# A nanobody against an anti-sigma factor antagonist

The target was the anti-sigma factor antagonist of a Phycisphaerae bacterium.

Target sequence: MTKMLQVDEVGGVIEVGFLEKNILDESNIQQVGEELNAAVEGKPTPQLILDFGNVEHLSSAALGILITMNNRVKDVGGKMCLANIRPQIFEIFKITKLDRIFTVHETAKAAREDLN

Starting nanobody, numbered sequentially along the chain: QVQLAESGGGLVQAGGSLRLSCAASGRLSSFLQMGWFRQAPGKERDFVAGIIIVIGETYYADSVKGRFTITRDNYKNTLYLQMDSLKPEDTAVYYCKGLKWDAYGGEKYDVWGQGTLVTVSS

All structures and effects on binding described here were computed, and are best read as plausible estimates rather than measurements.

## 1. I52T+V54M

The first variant altered the binder's CDR2, where Ile52 rested against target Thr96 and Lys97, and Val54 against target Leu63, Ile67, Thr96 and Leu98. The modelled interface deteriorated sharply relative to the starting design, which was retained.

No reliable binding mode emerged. Threonine may have offered too little nonpolar surface, or methionine may have been too long for the valine's site, but the two effects could not be separated.

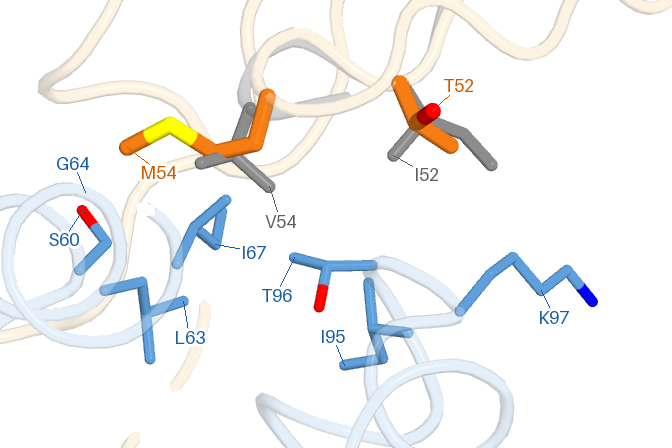
I52T+V54M near target Leu63, Ile67, Thr96 and Lys97, with old side chains in gray, new ones in orange and target residues in blue. In every panel, a dashed line is a polar contact in that particular model; a bond that most other predictions lack is treated as absent in the text.

## 2. S30D

Binder Ser30, in CDR1, formed a backbone hydrogen bond with target Ser60. Its replacement by aspartate was predicted to be beneficial and was carried forward.

Asp30 only grazed target Ser60, and the neighboring binder Ser29 lost its own backbone hydrogen bond to that residue. The contacts did not explain the gain, though they suggested that these bonds were dispensable.

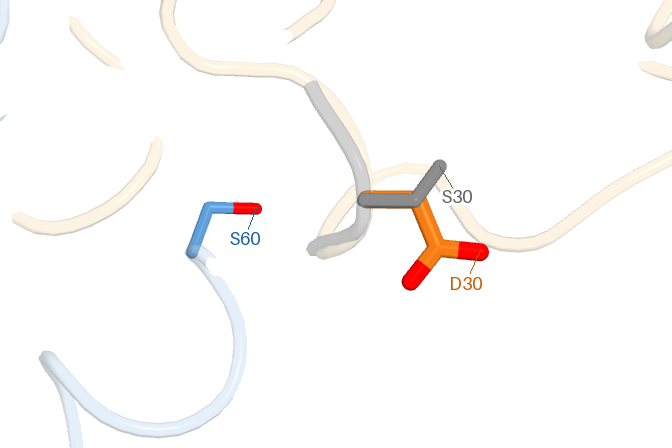
S30D beside target Ser60.

## 3. Q33W

Tryptophan replaced CDR1 residue Gln33, which was hydrogen-bonded to the backbone of target Ile95. This variant came out far behind the best design so far in the prediction.

The nanobody could no longer be placed with confidence. A slender amide can reach a main-chain partner in a confined space, where the rigid indole probably could neither fit nor reproduce the bond.

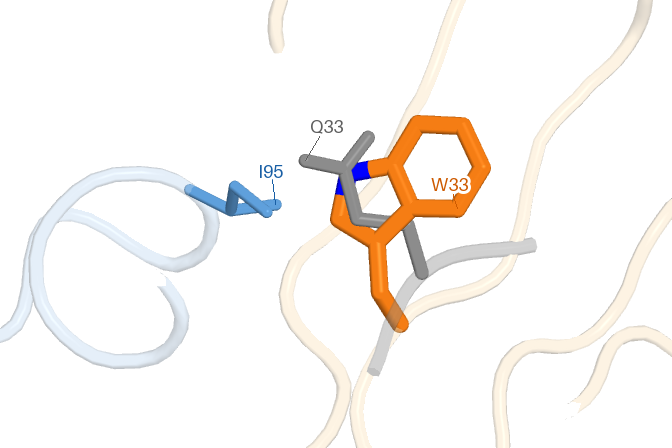
Q33W beside target Ile95.

## 4. G106K

In the binder's CDR3, Gly106 lay in marginal contact with target Gln88. Lysine at this position was predicted to destabilize the complex severely.

With no dependable pose to inspect, the cause remained uncertain. A long, charged side chain may have been costly to accommodate so close to the target surface.

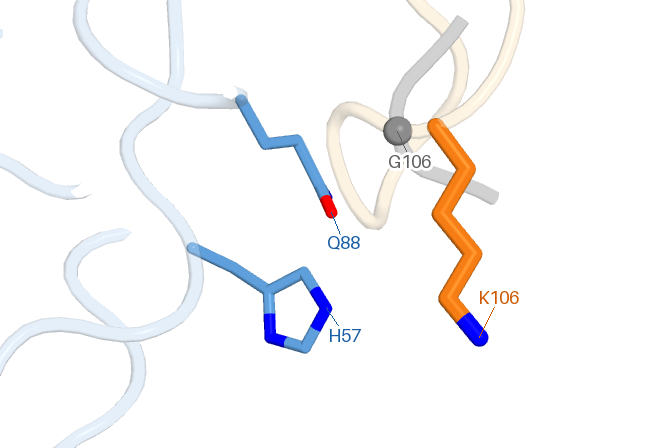
G106K near target His57 and Gln88.

## 5. I52E

This replacement put a carboxylate at binder Ile52, whose hydrocarbon side chain lay against target Thr96 and Lys97. The variant was expected to be a much weaker binder.

Glu52 stayed against Lys97 and formed a salt bridge with it, but no longer met Thr96. Binder Ile55 and Tyr104 gained contacts with target Lys97 and His57, respectively. The new ion pair presumably could not repay the lost packing and the cost of stripping water from a charge.

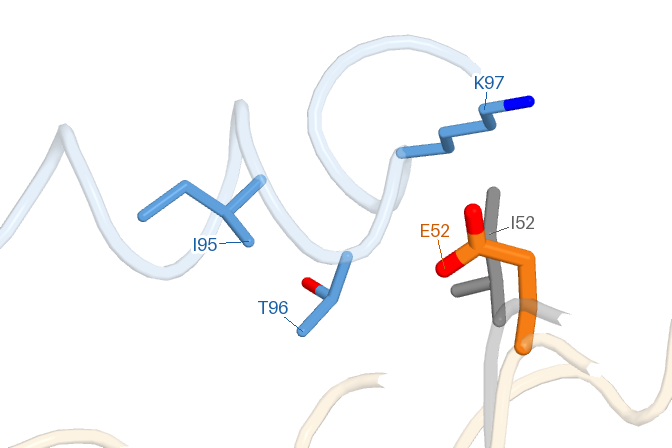
I52E near target Ile95, Thr96 and Lys97.

## 6. L32A+E57D

Two binder side chains were shortened together. Leu32 in CDR1 covered target Ile95 and Thr96, while Glu57 in CDR2 formed salt bridges with target Lys97 and Arg100. The combination was predicted to be strongly deleterious.

It yielded no well-defined complex. Alanine may have left a hydrophobic gap, and aspartate may have fallen short of the basic residues; either or both could have been responsible.

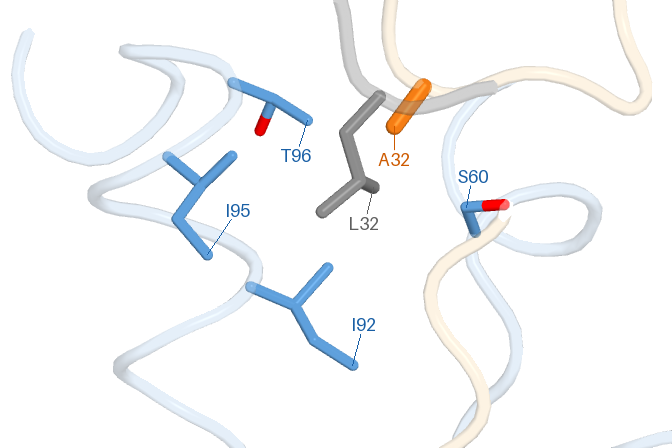
L32A near target Ser60, Ile92, Ile95 and Thr96.

## 7. G105R

Arginine took the place of CDR3 residue Gly105, which just brushed target Gln88. The modelled interface improved, and G105R joined S30D in the best design so far.

Arg105 found no lasting partner on the target, but binder Trp101 gained a hydrogen bond to the backbone of target Leu58. The benefit was therefore probably indirect: replacing a flexible glycine may have favored a loop conformation that seated the tryptophan better.

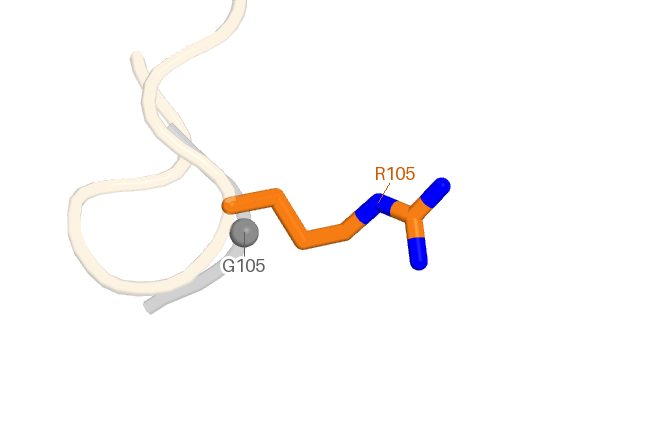
G105R, with no target residue near enough to be drawn.

## 8. L32R

Binder Leu32, still lying against target Ile95 and Thr96, was exchanged for arginine. In the prediction, the variant fell far behind S30D+G105R.

No trustworthy arrangement of the two chains was found. This largely nonpolar stretch of target helix probably offered a guanidinium group little compensation for leaving water.

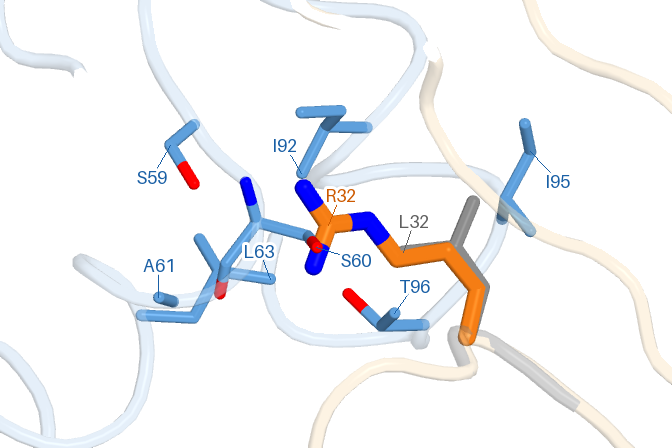
L32R laid onto the earlier design's pose, near target Ser60, Leu63, Ile92, Ile95 and Thr96.

## 9. L32K

Lysine was next placed at the same binder position, where Leu32 met target Ile95 and Thr96. A large destabilization of the complex was predicted.

The binding mode was again unresolved. Lysine has a substantial hydrocarbon stem, but it ends in a charge. Together, the lysine and arginine variants suggested a need for uncharged, leucine-like bulk, a reading also compatible with the earlier variant containing alanine.

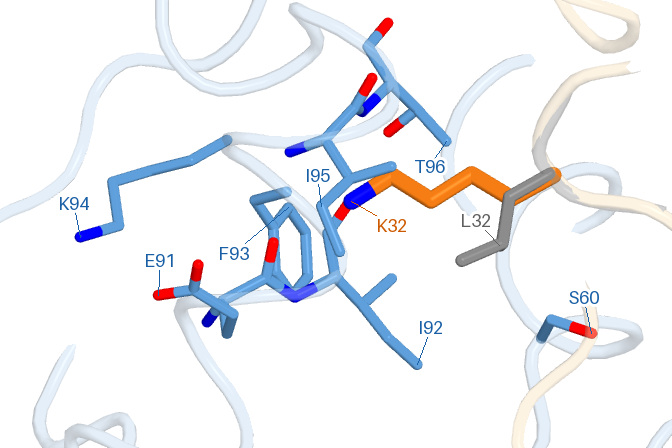
L32K superimposed on the earlier design's pose, near target Ser60, Ile92, Ile95 and Thr96.

## 10. E57F

At this stage, binder Glu57 lay along target Lys97 and formed a salt bridge with it. With phenylalanine in its place, the modelled interface deteriorated greatly.

Phe57 made no persistent contact with the target. The replacement apparently gave up a complementary charge without finding a surface for the ring to cover.

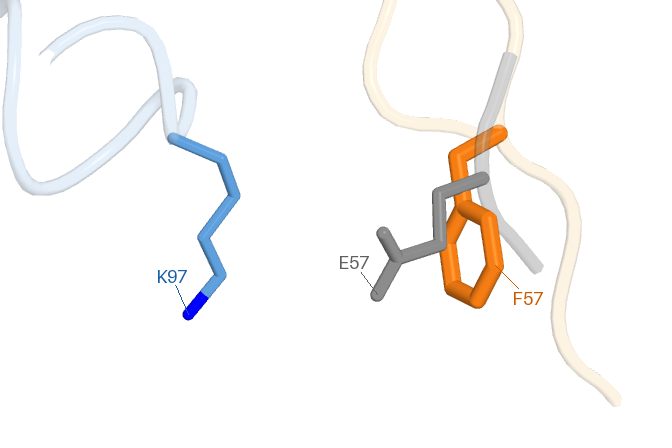
E57F beside target Lys97.

## 11. L99Y+Y104H

Both replacements fell in CDR3, where binder Leu99 made glancing contact with target Ile95, and binder Tyr104 with target His57. The resulting nanobody was expected to bind far more weakly.

Its position on the target could not be established. Tyrosine may have crowded position 99, or histidine may have altered the loop, but neither replacement was examined alone.

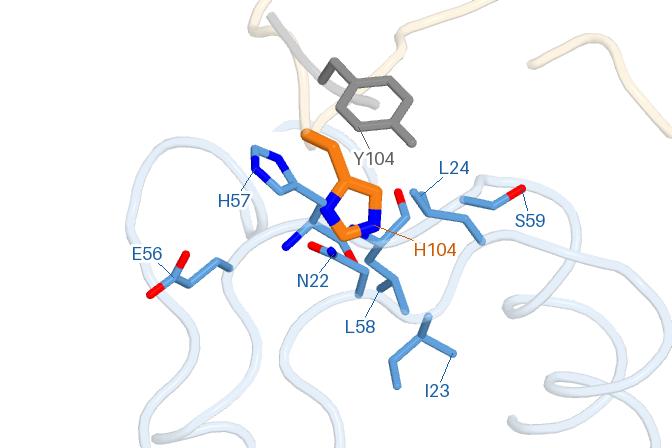
Y104H laid onto the earlier design's pose, near target Leu24, Glu56, His57 and Leu58.

## 12. A103L

CDR3 residue Ala103, which formed a backbone hydrogen bond with target His57, was enlarged to leucine. The change was predicted to be deleterious.

Leu103 kept that bond and reached target Leu24, while binder Val54 gained contact with target Leu63. However, binder Trp101 lost its hydrogen bond to the backbone of target Leu58. The larger side chain may have shifted the loop, trading a well-placed polar interaction for less useful packing.

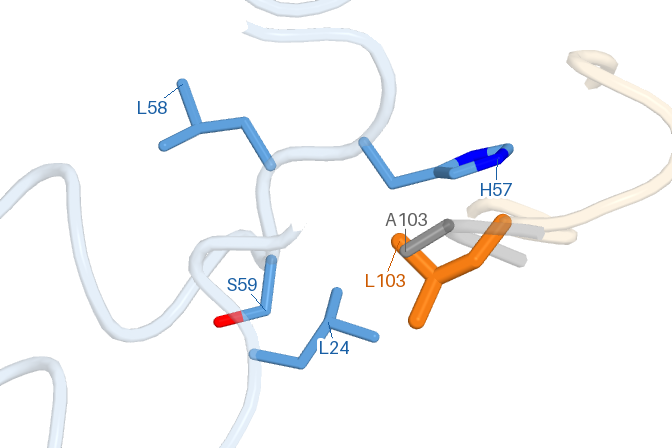
A103L near target Leu24, His57, Leu58 and Ser59.

## 13. I52Y+W101N

This variant introduced a ring in CDR2 and removed one from CDR3. Binder Ile52 touched target Thr96 and Lys97; binder Trp101 spread across target Gln88, Glu91, Ile92 and Ile95 and bonded to the backbone of Leu58. The pair came out far behind in the prediction.

Tyr52 lay against Ile95 and Lys97, and both it and binder Val54 lost touch with Thr96. Asn101 retained only Ile92. Loss of the broad indole surface was a plausible cause, although the disturbed CDR2 packing could also have contributed.

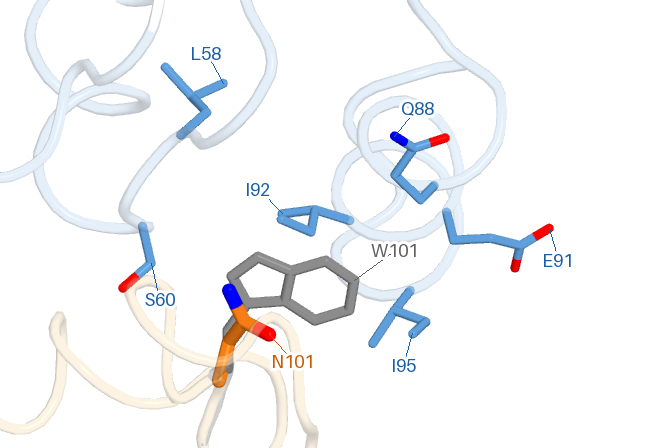
W101N near target Leu58, Gln88, Glu91, Ile92 and Ile95.

## 14. Y104R+G106L

Binder Tyr104 and Gly106, which only skimmed target His57 and Gln88, respectively, became arginine and leucine. Together they were predicted to stabilize the complex, and both were added to the best design so far.

Arg104 settled against target Leu24 and made a backbone hydrogen bond with His57, while Leu106 contacted both His57 and Gln88. Binder Trp101 gained target Ser60 and let go of Glu91. Fuller packing along CDR3 probably accounted for the gain, though neither replacement could be credited alone. The contrast with G106K hinted that position 106 accepted nonpolar bulk more readily than charge, but the neighboring residues also differed.

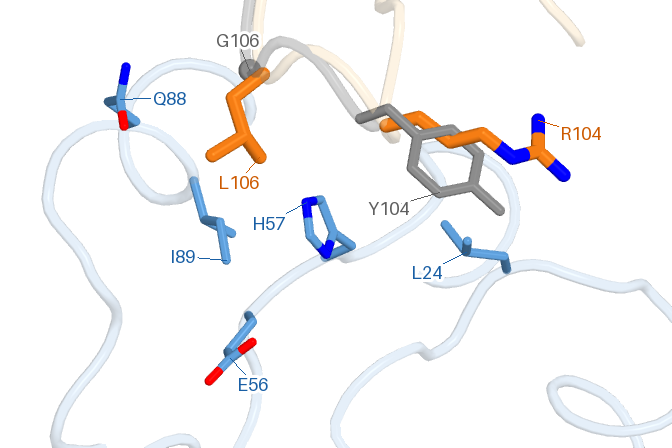
Y104R+G106L near target Leu24, Glu56, His57, Gln88 and Ile89.

## 15. L99F+R104T

Phenylalanine replaced binder Leu99, at the fringe of target Ile95, and threonine replaced binder Arg104, which engaged target Leu24 and His57. The modelled interface deteriorated, and neither replacement was kept.

Phe99 now rested on Ile95, and binder Val54 and Ala103 gained contacts with target Leu63 and Ser59, respectively. Thr104 preserved the backbone hydrogen bond to His57 but did not reach Leu24. That loss may have outweighed the additions; alternatively, position 99 may have been ill suited to a ring, as the variant containing L99Y also hinted.

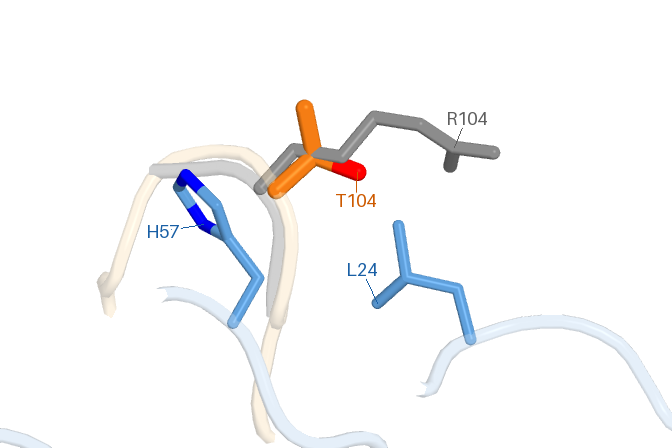
R104T beside target Leu24 and His57.

## 16. I52D

Aspartate was substituted for binder Ile52, the partner of target Thr96 and Lys97. The replacement was predicted to be highly deleterious.

No credible pose was obtained. As with glutamate, a carboxylate probably made a poor substitute for branched hydrocarbon at this site, despite the nearby lysine.

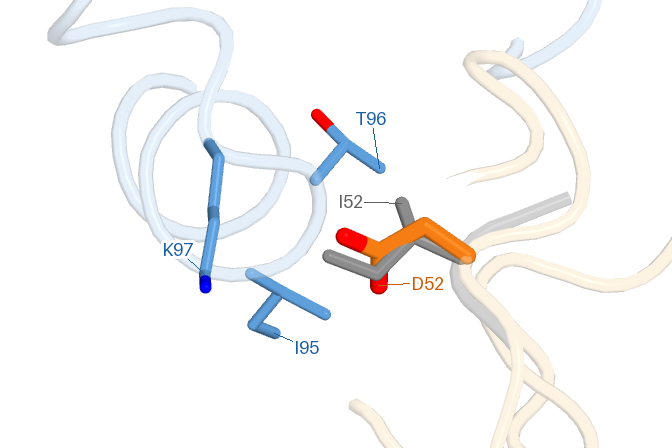
I52D laid onto the earlier design's pose, near target Ile95, Thr96 and Lys97.

## The final design and the target's preferences

The best design overall was S30D+Y104R+G105R+G106L, reached in variant 14. It came out far ahead of the starting nanobody in the prediction, with a confidently modelled interface.

Final sequence: QVQLAESGGGLVQAGGSLRLSCAASGRLSDFLQMGWFRQAPGKERDFVAGIIIVIGETYYADSVKGRFTITRDNYKNTLYLQMDSLKPEDTAVYYCKGLKWDARRLEKYDVWGQGTLVTVSS

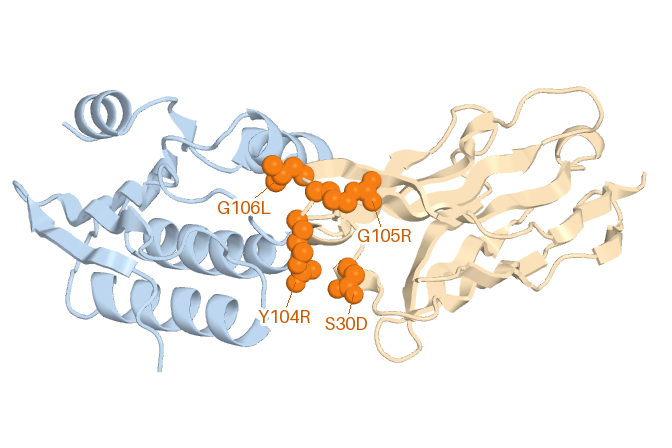
The whole final complex, with the target in pale blue, the binder in pale orange and side chains that differ from the start as orange spheres.

The predictions favored a binder that covered the target's helical residues Ile67, Ile92, Ile95 and Thr96 with branched, nonpolar side chains, supplied here by Leu32, Ile52 and Val54. Binder Trp101 added a broad aromatic surface against target Ser60 and Ile92, and binder Lys108 leaned on Ile95. Polar groups were favored where they met specific partners: binder Gln33 and Trp101 bonded to the backbone of target Ile95 and Leu58, respectively, and the acidic binder Glu57 paired with target Lys97.

Room for predicted improvement lay at the periphery. In CDR3, a long side chain at 104 together with leucine at 106 engaged target Leu24, His57 and Gln88, while binder Asp30 and Arg105 helped without substantial contacts of their own.

The predictions disfavored positive charge at binder positions 32 and 106, negative charge at 52, bulky rings at 33 and 57, and leucine at 103. Variants that shrank Leu32 or Trp101, lengthened Val54 or put a ring at 99 also fell behind, though each carried a second replacement. Added contacts, even a salt bridge, generally did not pay when they came at the expense of the central packing or the hydrogen bonds to the target's backbone.